Mutating a nanobody against pyridoxine/pyridoxamine 5'-phosphate oxidase

The starting design is a 121-residue nanobody (VHH) that cannot be placed with confidence on its target, the pyridoxine/pyridoxamine 5'-phosphate oxidase of Xanthomonas campestris pv. campestris. All structures and outcomes here are computed predictions, and none has been confirmed by experiment.

Target sequence: MTDLYAEALATFATLYAEAQNSAEIEASAMTVATANLDGRPSARTVLLKAFDARGFVFYTHLDSAKGRDLQTHPQAALLFLWRSLREAGIQVRIEGGVQLVSADESDAYFASRPRMSQIGAWASLQSQTLGSREEFEAAIAKVEATFDGRDVPRPDGWGGFRVVPQAFEFWYGAKFRLHERWRYEADAASHWSKRMLYP

Starting nanobody: QVQLVESGGALVQPGGSLRLSCAASGFPIIFSSNRWYRQAPGKEREWVAGIDSDGGYTSYEDSVEGRFTISRDDARNTVYLQMNSLKPEDTAVYYCAAVDTFDEEHGELYWGQGTQVTVSS

Folding the sequences together gives this model.
């Protein structure tokens, strides 16, 4: 019996490792599409920070537009586009429900970040609008002084979201329009299926 | 304004070493993912090495792994490429690039102007 979810996840892991060792300047960059309760969609590029059998994790400010969408309408689509891979690029789409990452896991991740990145997260929260480079540098210096000689804790308004996959779609670009598309989907009972799609 | 300026390119004999520098201005380099690329005459630009903003993770193209080392000096706001055991096929214009990853967001992509490395006897 083939575990199709495990197969899809392993396929992603293989392609992601390939992208990390390629000309892709930031393999972890992914589009995250969200929607508000009225069904109005929006999208932006964020960075994948972790993935495993539980899902795909990114961190952000919870009071951002994406953070507000996901807290009220917890569904997301992720899109990776790695133009440098294979013959004509690879696209991966992942769709699913979204969970808030636990405080313990978020704290552990935040603590693992370089100190200046930790300080940057605080500086971003204390300044909703930055009008100049000087204002940004001043915000950084203020936070550095605040935490001088101490560990930098995770800000309350900074957290993670986990996209729990309900579908994967792998698009393998090829010359002469011979692209391969494979779709993995879970039904309501979490039973997975796999099929080849036409380009 | 964000700028990346490469320096350190030179003419060197096979087997020699060079260190390239990419000095950033307009943002702290620690908030970026950085890559070195190279372009030989008549060829497409190819990736050489990378260092990410998250944990300082490094990666290398197969033909340079073990010979080249990418690193970052946050105090000097500079990314380096240490190139050892240079070969004639390493001859190229070397470019650094950075993507601003401040606060877990993918920002603008910036390129330097390039520095020439020539390996010949």

Residues are numbered sequentially along each chain, not by an antibody scheme. Mutations are always in the binder, and each variant is built on the template, meaning the best design so far.

Variant 1. P28I in CDR1 with E105D in CDR3, versus the template: predicted binding is equally poor. Neither design has a reliable pose, so no contacts can be compared, and the starting design remains the template.

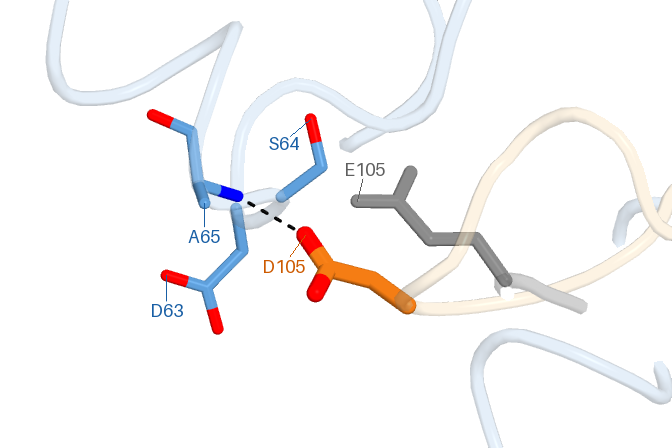
E105D near target D63, S64 and A65, with the old binder laid onto the new pose, the old side chain in gray, the new one in orange and target residues in blue. In every panel, a dashed line is a polar contact in that particular model; some don't hold up in repeat predictions, and the text doesn't count them.

Variant 2. The mutant with S33L in CDR1 and D103T in CDR3 should bind just as poorly as the template. Adding a hydrophobic side chain and removing a charge leaves the placement unresolved. Both mutations are dropped.

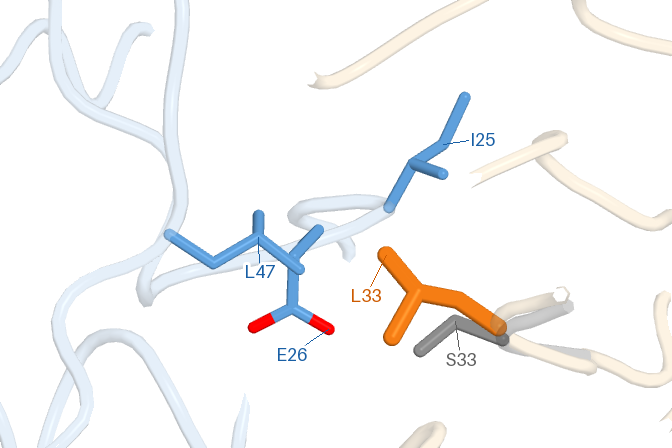
S33L with target I25, E26 and L47.

Variant 3. The binder bearing P28L is predicted to stick as poorly as the template. Leucine lifts proline's constraint on the CDR1 backbone, but no dependable pose emerges, and the template stands.

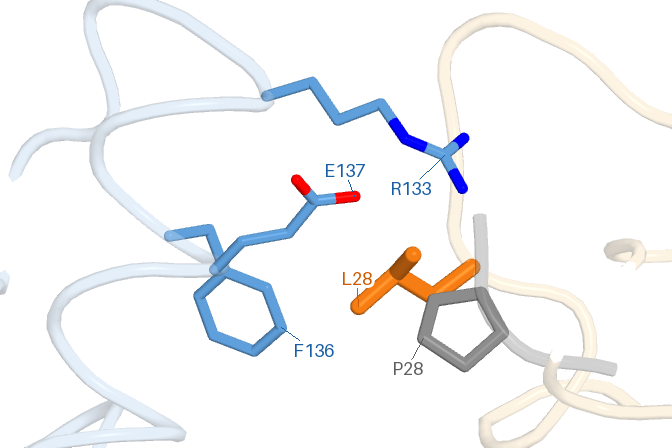
P28L with target R133, F136 and E137.

Variant 4. P28I alone versus the template: predicted binding is again equally poor. Like leucine, isoleucine at this CDR1 position does not settle the nanobody onto a site, and it is set aside.

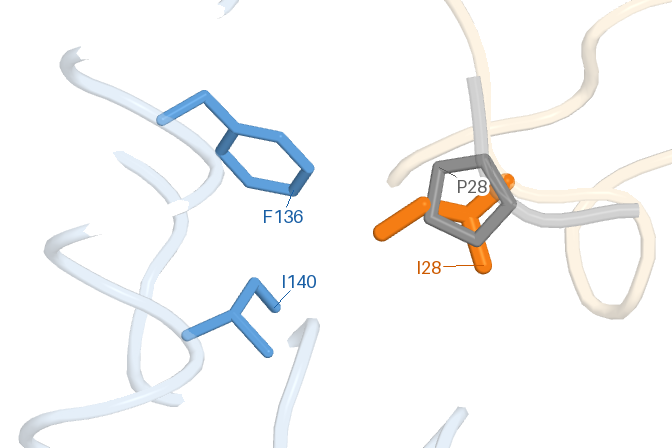
P28I with target F136 and I140.

Variant 5. The mutant with G26D in CDR1, D54M in CDR2 and F102H in CDR3 should bind no better or worse than the template. With every CDR altered, the pose is still too uncertain to interpret. None of the mutations is kept.

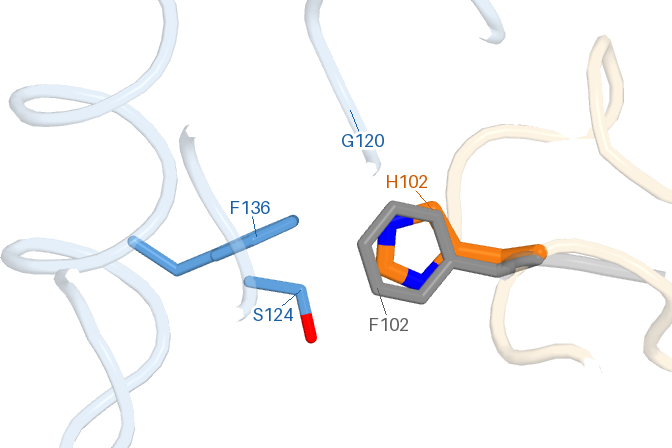
F102H with target G120, S124 and F136.

Variant 6. The binder bearing S53W in CDR2 is expected to stick as poorly as the template. The large aromatic side chain brings no trustworthy pose, so the starting design stays.

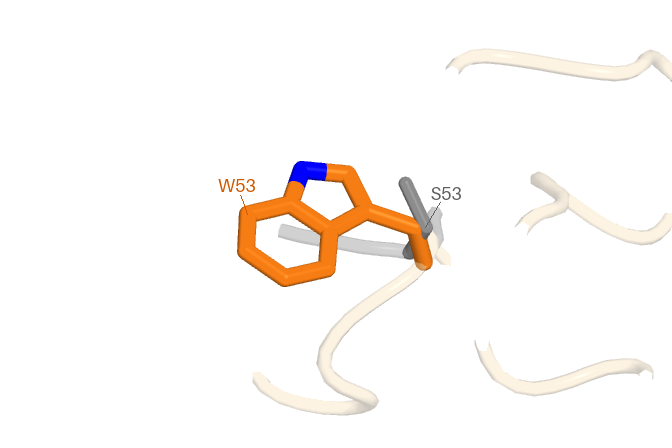
S53W, with the old binder laid onto the new pose and no target residue close enough to draw.

Variant 7. D54E in CDR2 with V99F in CDR3, versus the template: the variant is predicted to bind tighter. A defined pose appears, in which E54 forms salt bridges with target K49 and R113, while F99 rests against target I25, E26 and A29. Glutamate reaches farther than aspartate toward basic side chains, and phenylalanine offers more packing surface than valine. Either or both could anchor the pose, and both enter the template.

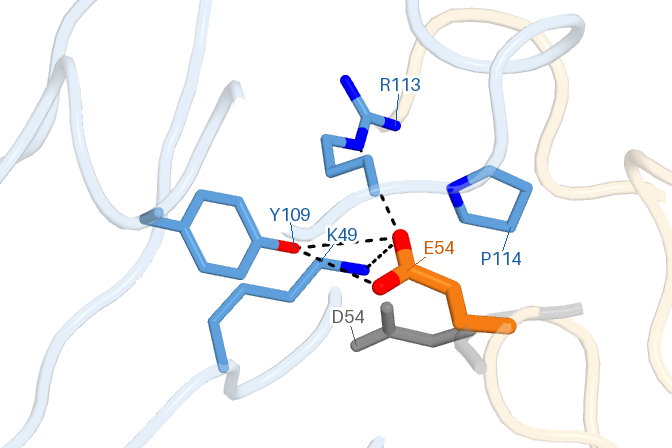
D54E with target K49, Y109, R113 and P114.

Variant 8. The Y57R mutant, changed in CDR2, should bind more avidly than the template. Tyrosine hydrogen-bonds to target N21. Arginine keeps that bond, lies against target Q20 and hydrogen-bonds to its backbone. A long, flexible hydrogen-bond donor seems to suit this polar patch, even though binder F102 loses contact with target S124. Y57R is carried forward.

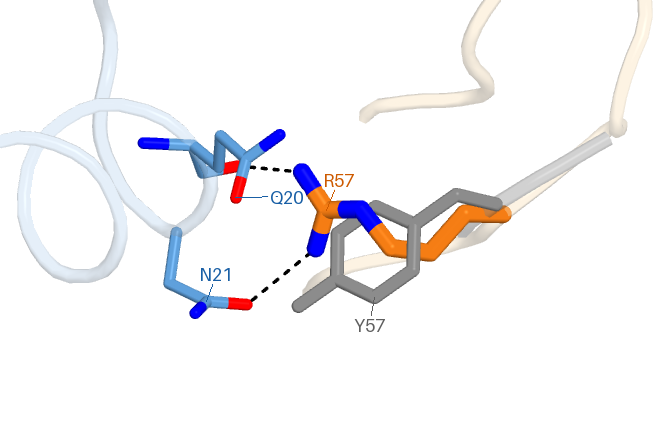
Y57R with target Q20 and N21.

Variant 9. The binder bearing P28L in CDR1 and G107M in CDR3 is predicted to stick far better than the template. Neither old residue touches the target consistently, whereas L28 meets target F136 and M107 lies across the target strand at T45, V46 and L47. Binder F31, E54 and F102 also gain packing against target I140, S117 and S124, respectively. Burial of more hydrophobic surface probably drives the gain, though the mutations' shares cannot be separated. Both are kept.

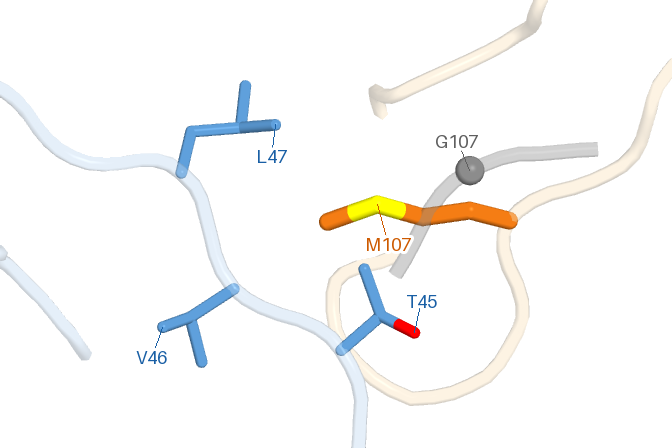
G107M with target T45, V46 and L47.

Variant 10. F102V in CDR3 versus the template: predicted binding is slightly weaker. Valine retains the contacts with target G120 and F136 but not S124. Binder L28 also leaves target F136, and binder E54 loses its salt bridge to target K49 while trading packing for a hydrogen bond at target S117. The ring probably fills this space better, and F102 stays.

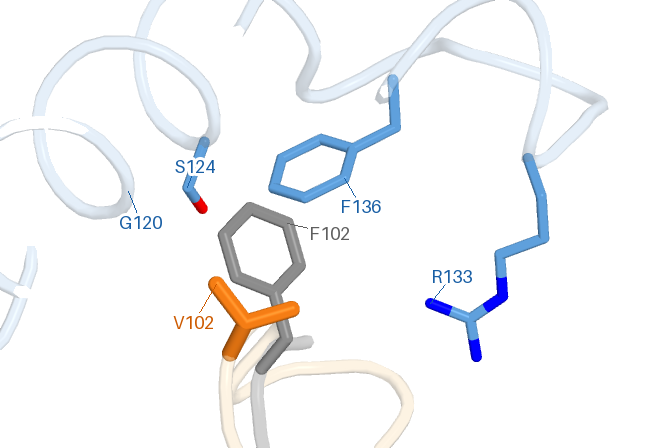
F102V with target G120, S124, R133 and F136.

Variant 11. The F27Y mutant, changed in CDR1, should bind less avidly than the template. Tyrosine presses against target R133, which phenylalanine only grazes, and binder L28 and S53 gain contacts with target E137 and E26, respectively. However, binder E54 loses its salt bridges, binder F31 leaves target M116, and binder D52 approaches the like-charged target E26. These distant costs may outweigh the gains. The mutation is dropped.

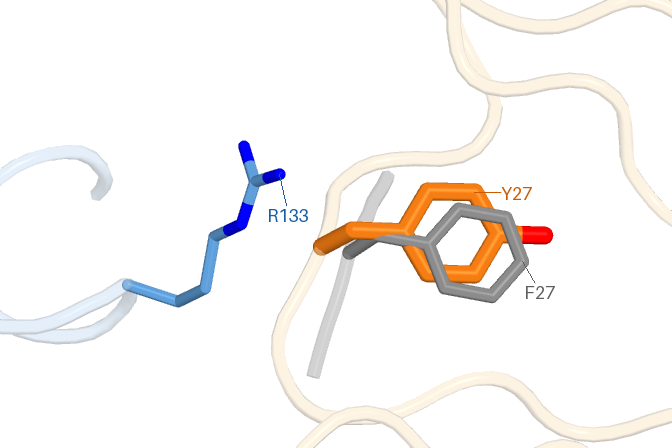
F27Y with target R133.

Variant 12. The binder bearing I30V in CDR1 and M107L in CDR3 is expected to stick worse than the template. V30 still touches target M116, but L107 holds only target T45, giving up V46 and L47. Among other shifts, binder L28 leaves target F136 and binder E54 loses its bridge to target K49. Branched leucine may lack methionine's reach along the strand, although I30V could contribute. Neither is kept.

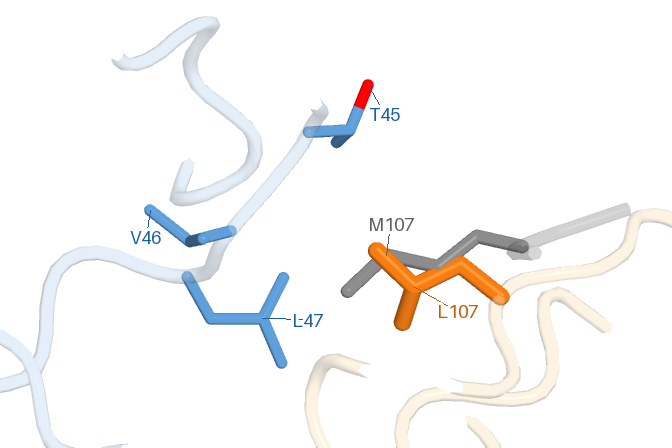
M107L with target T45, V46 and L47.

Variant 13. S53Y and T58K in CDR2 with E108Q in CDR3, versus the template: the variant is predicted to bind slightly tighter. Where serine only brushes target E26, Y53 packs against target E26 and L47 and hydrogen-bonds to K49. Binder E54 loses its bridge to that lysine but gains a hydrogen bond to target S117, and framework Y37 meets target A23. Positions 58 and 108 make no lasting contact before or after, so Y53 is the likeliest contributor, though it is not tested alone. All three join the template.

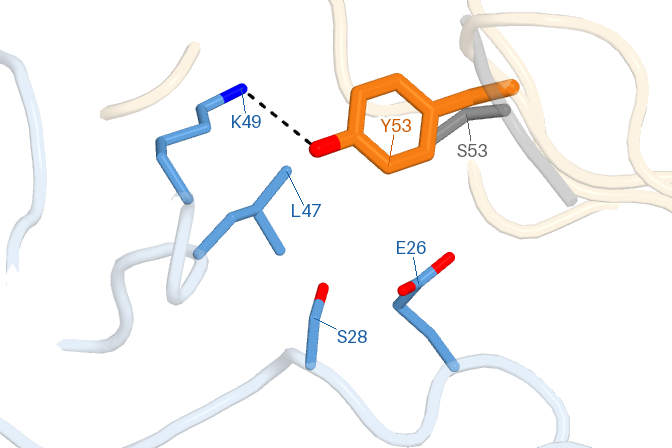
S53Y with target E26, S28, L47 and K49.

Variant 14. The G56S mutant, changed in CDR2, should bind less avidly than the template. Neither residue engages the target. Elsewhere, binder S33 and S59 gain hydrogen bonds to the target backbone while binder Y37 and F102 lose some packing, a mix that does not explain the result. The loop may need glycine's backbone freedom, and G56 stays.

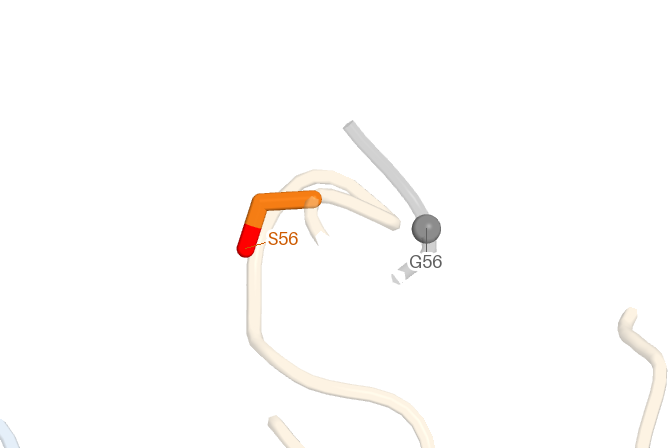
G56S, with no target residue close enough to draw.

Variant 15. The binder bearing L28Y in CDR1 is predicted to stick about as well as the template. Leucine here touches target F136 and I140, while tyrosine touches F136 and E137, with small gains and losses elsewhere. Either side chain seems adequate to cover target F136. The template keeps L28.

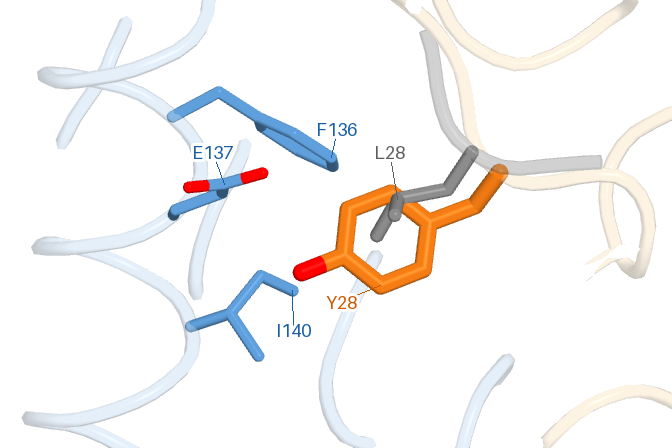
L28Y with target F136, E137 and I140.

Variant 16. Y53S in CDR2 with E105D and M107P in CDR3, versus the template: predicted binding is weaker. S53 gives up tyrosine's contacts, and P107 touches only T45 of the target strand. D105 keeps the salt bridge to target K66 and adds a hydrogen bond to target T60, while binder E104 gains bridges to target K49 and R113. These polar gains apparently do not make up for the lost packing and for hydrogen bonds lost by binder R35 and E54. The template is unchanged.

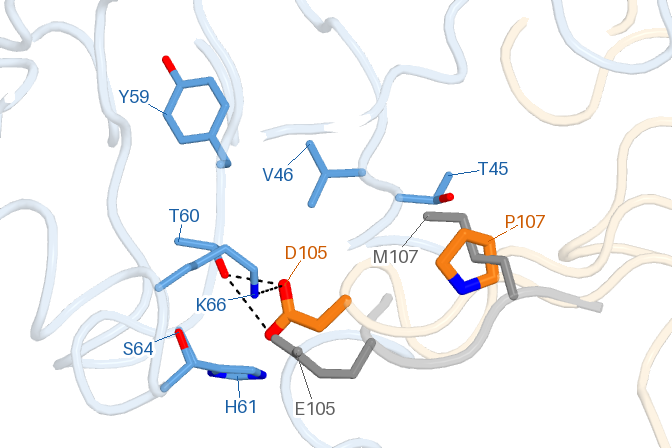
E105D and M107P with target T45, V46, Y59, T60, H61, S64 and K66.

Variant 17. The N34T mutant, changed in CDR1, should bind slightly more avidly than the template. Asparagine skims target I25, threonine makes no persistent contact, and binder F31 and F102 lose some packing. The contacts do not account for the gain, though beta-branched threonine might support the local fold. N34T is carried forward.

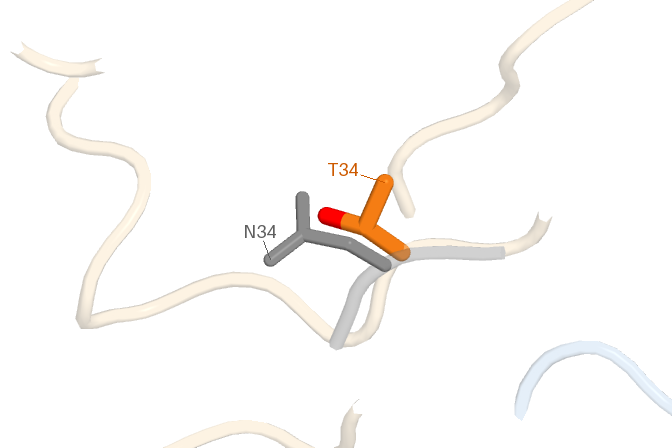
N34T, with no target residue near enough to be shown.

Variant 18. The binder bearing I30Y in CDR1, E54M in CDR2 and E104H in CDR3 is predicted to stick far worse than the template. Y30 keeps the contact with target M116. M54 still touches target S117 but loses the hydrogen bond to it, the salt bridge to R113 and the packing against P114. H104 gives up the hydrogen bond and packing at target T60 and merely grazes target T45 and Y59. Removing the carboxylates plausibly costs most, despite a new bridge from binder D100 to target R133, but no mutation is isolated. All are dropped.

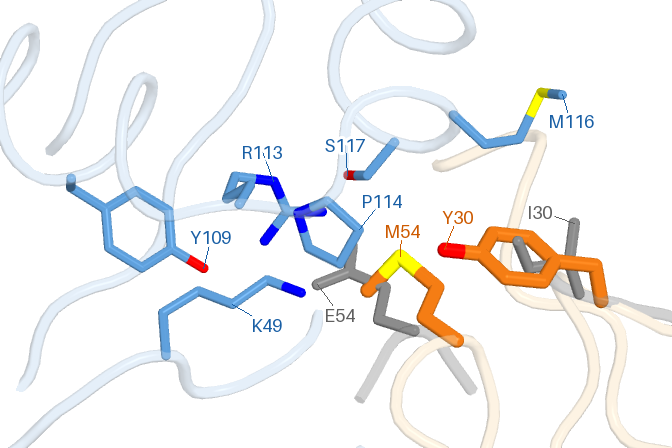
E54M and I30Y with target K49, Y109, R113, P114, M116 and S117.

Variant 19. L28I in CDR1, Y53S in CDR2 and E105D in CDR3, versus the template: the variant is predicted to bind more weakly. I28 stays on target F136, but S53 scarcely reaches target E26, and D105 loses the bridge to target K66. Binder R35 loses its hydrogen bond to target I25, and binder E54 shifts from target S117 toward K49 and Y109. Y53S and E105D also occur together in variant 16, where the K66 bridge survives, so losing tyrosine is the more consistent suspect, though unproven. The template stands.

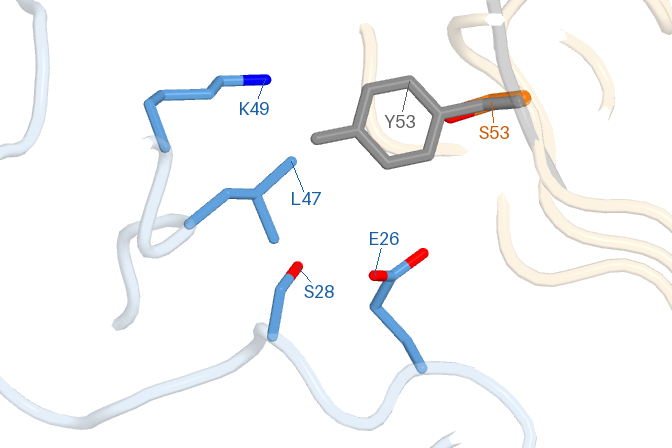
Y53S with target E26, S28, L47 and K49.

The best design overall is variant 17, which carries P28L, N34T, S53Y, D54E, Y57R, T58K, V99F, G107M and E108Q. It has a confidently modelled interface and is predicted to bind far better than the starting design.

Final nanobody: QVQLVESGGALVQPGGSLRLSCAASGFLIIFSSTRWYRQAPGKEREWVAGIDYEGGRKSYEDSVEGRFTISRDDARNTVYLQMNSLKPEDTAVYYCAAFDTFDEEHMQLYWGQGTQVTVSS

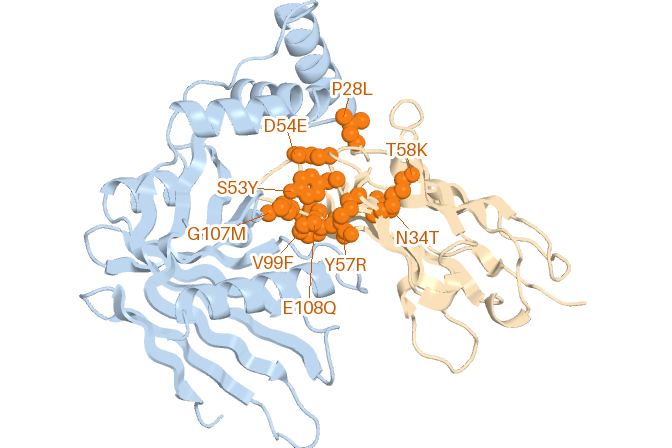
The whole final complex, with the target in pale blue, the binder in pale orange and side chains that differ from the start as orange spheres.

Against this target, the predictions favor hydrophobic side chains large enough to reach several separate patches. Binder F99 covers the target loop at I25 and E26, and the long, unbranched M107 spans target T45 to L47. Binder L28, F31 and F102 gather around target F136, with I30 and F31 against target M116. Tyrosine serves about as well as leucine at binder position 28.

Around this packing, the predictions favor polar side chains with matching partners: binder E54 for target R113 and S117, R57 for target Q20 and N21, E104 for target T60, and E105 for target K66. Binder Y53 plays both roles, with its ring against target E26 and L47 and a hydrogen bond to K49. Binder S33, R35, Y37 and W47, all present from the start, hold the target loop from N21 to E26. Glycine at binder position 56 and, slightly, threonine at 34 are preferred without steady target contact.

The predictions disfavor a smaller residue at binder position 102, tyrosine at 27, and combinations that shorten Y53, replace M107 or remove the acids at 54 and 104. They also argue against accepting a new contact at the cost of established packing and salt bridges elsewhere in the interface.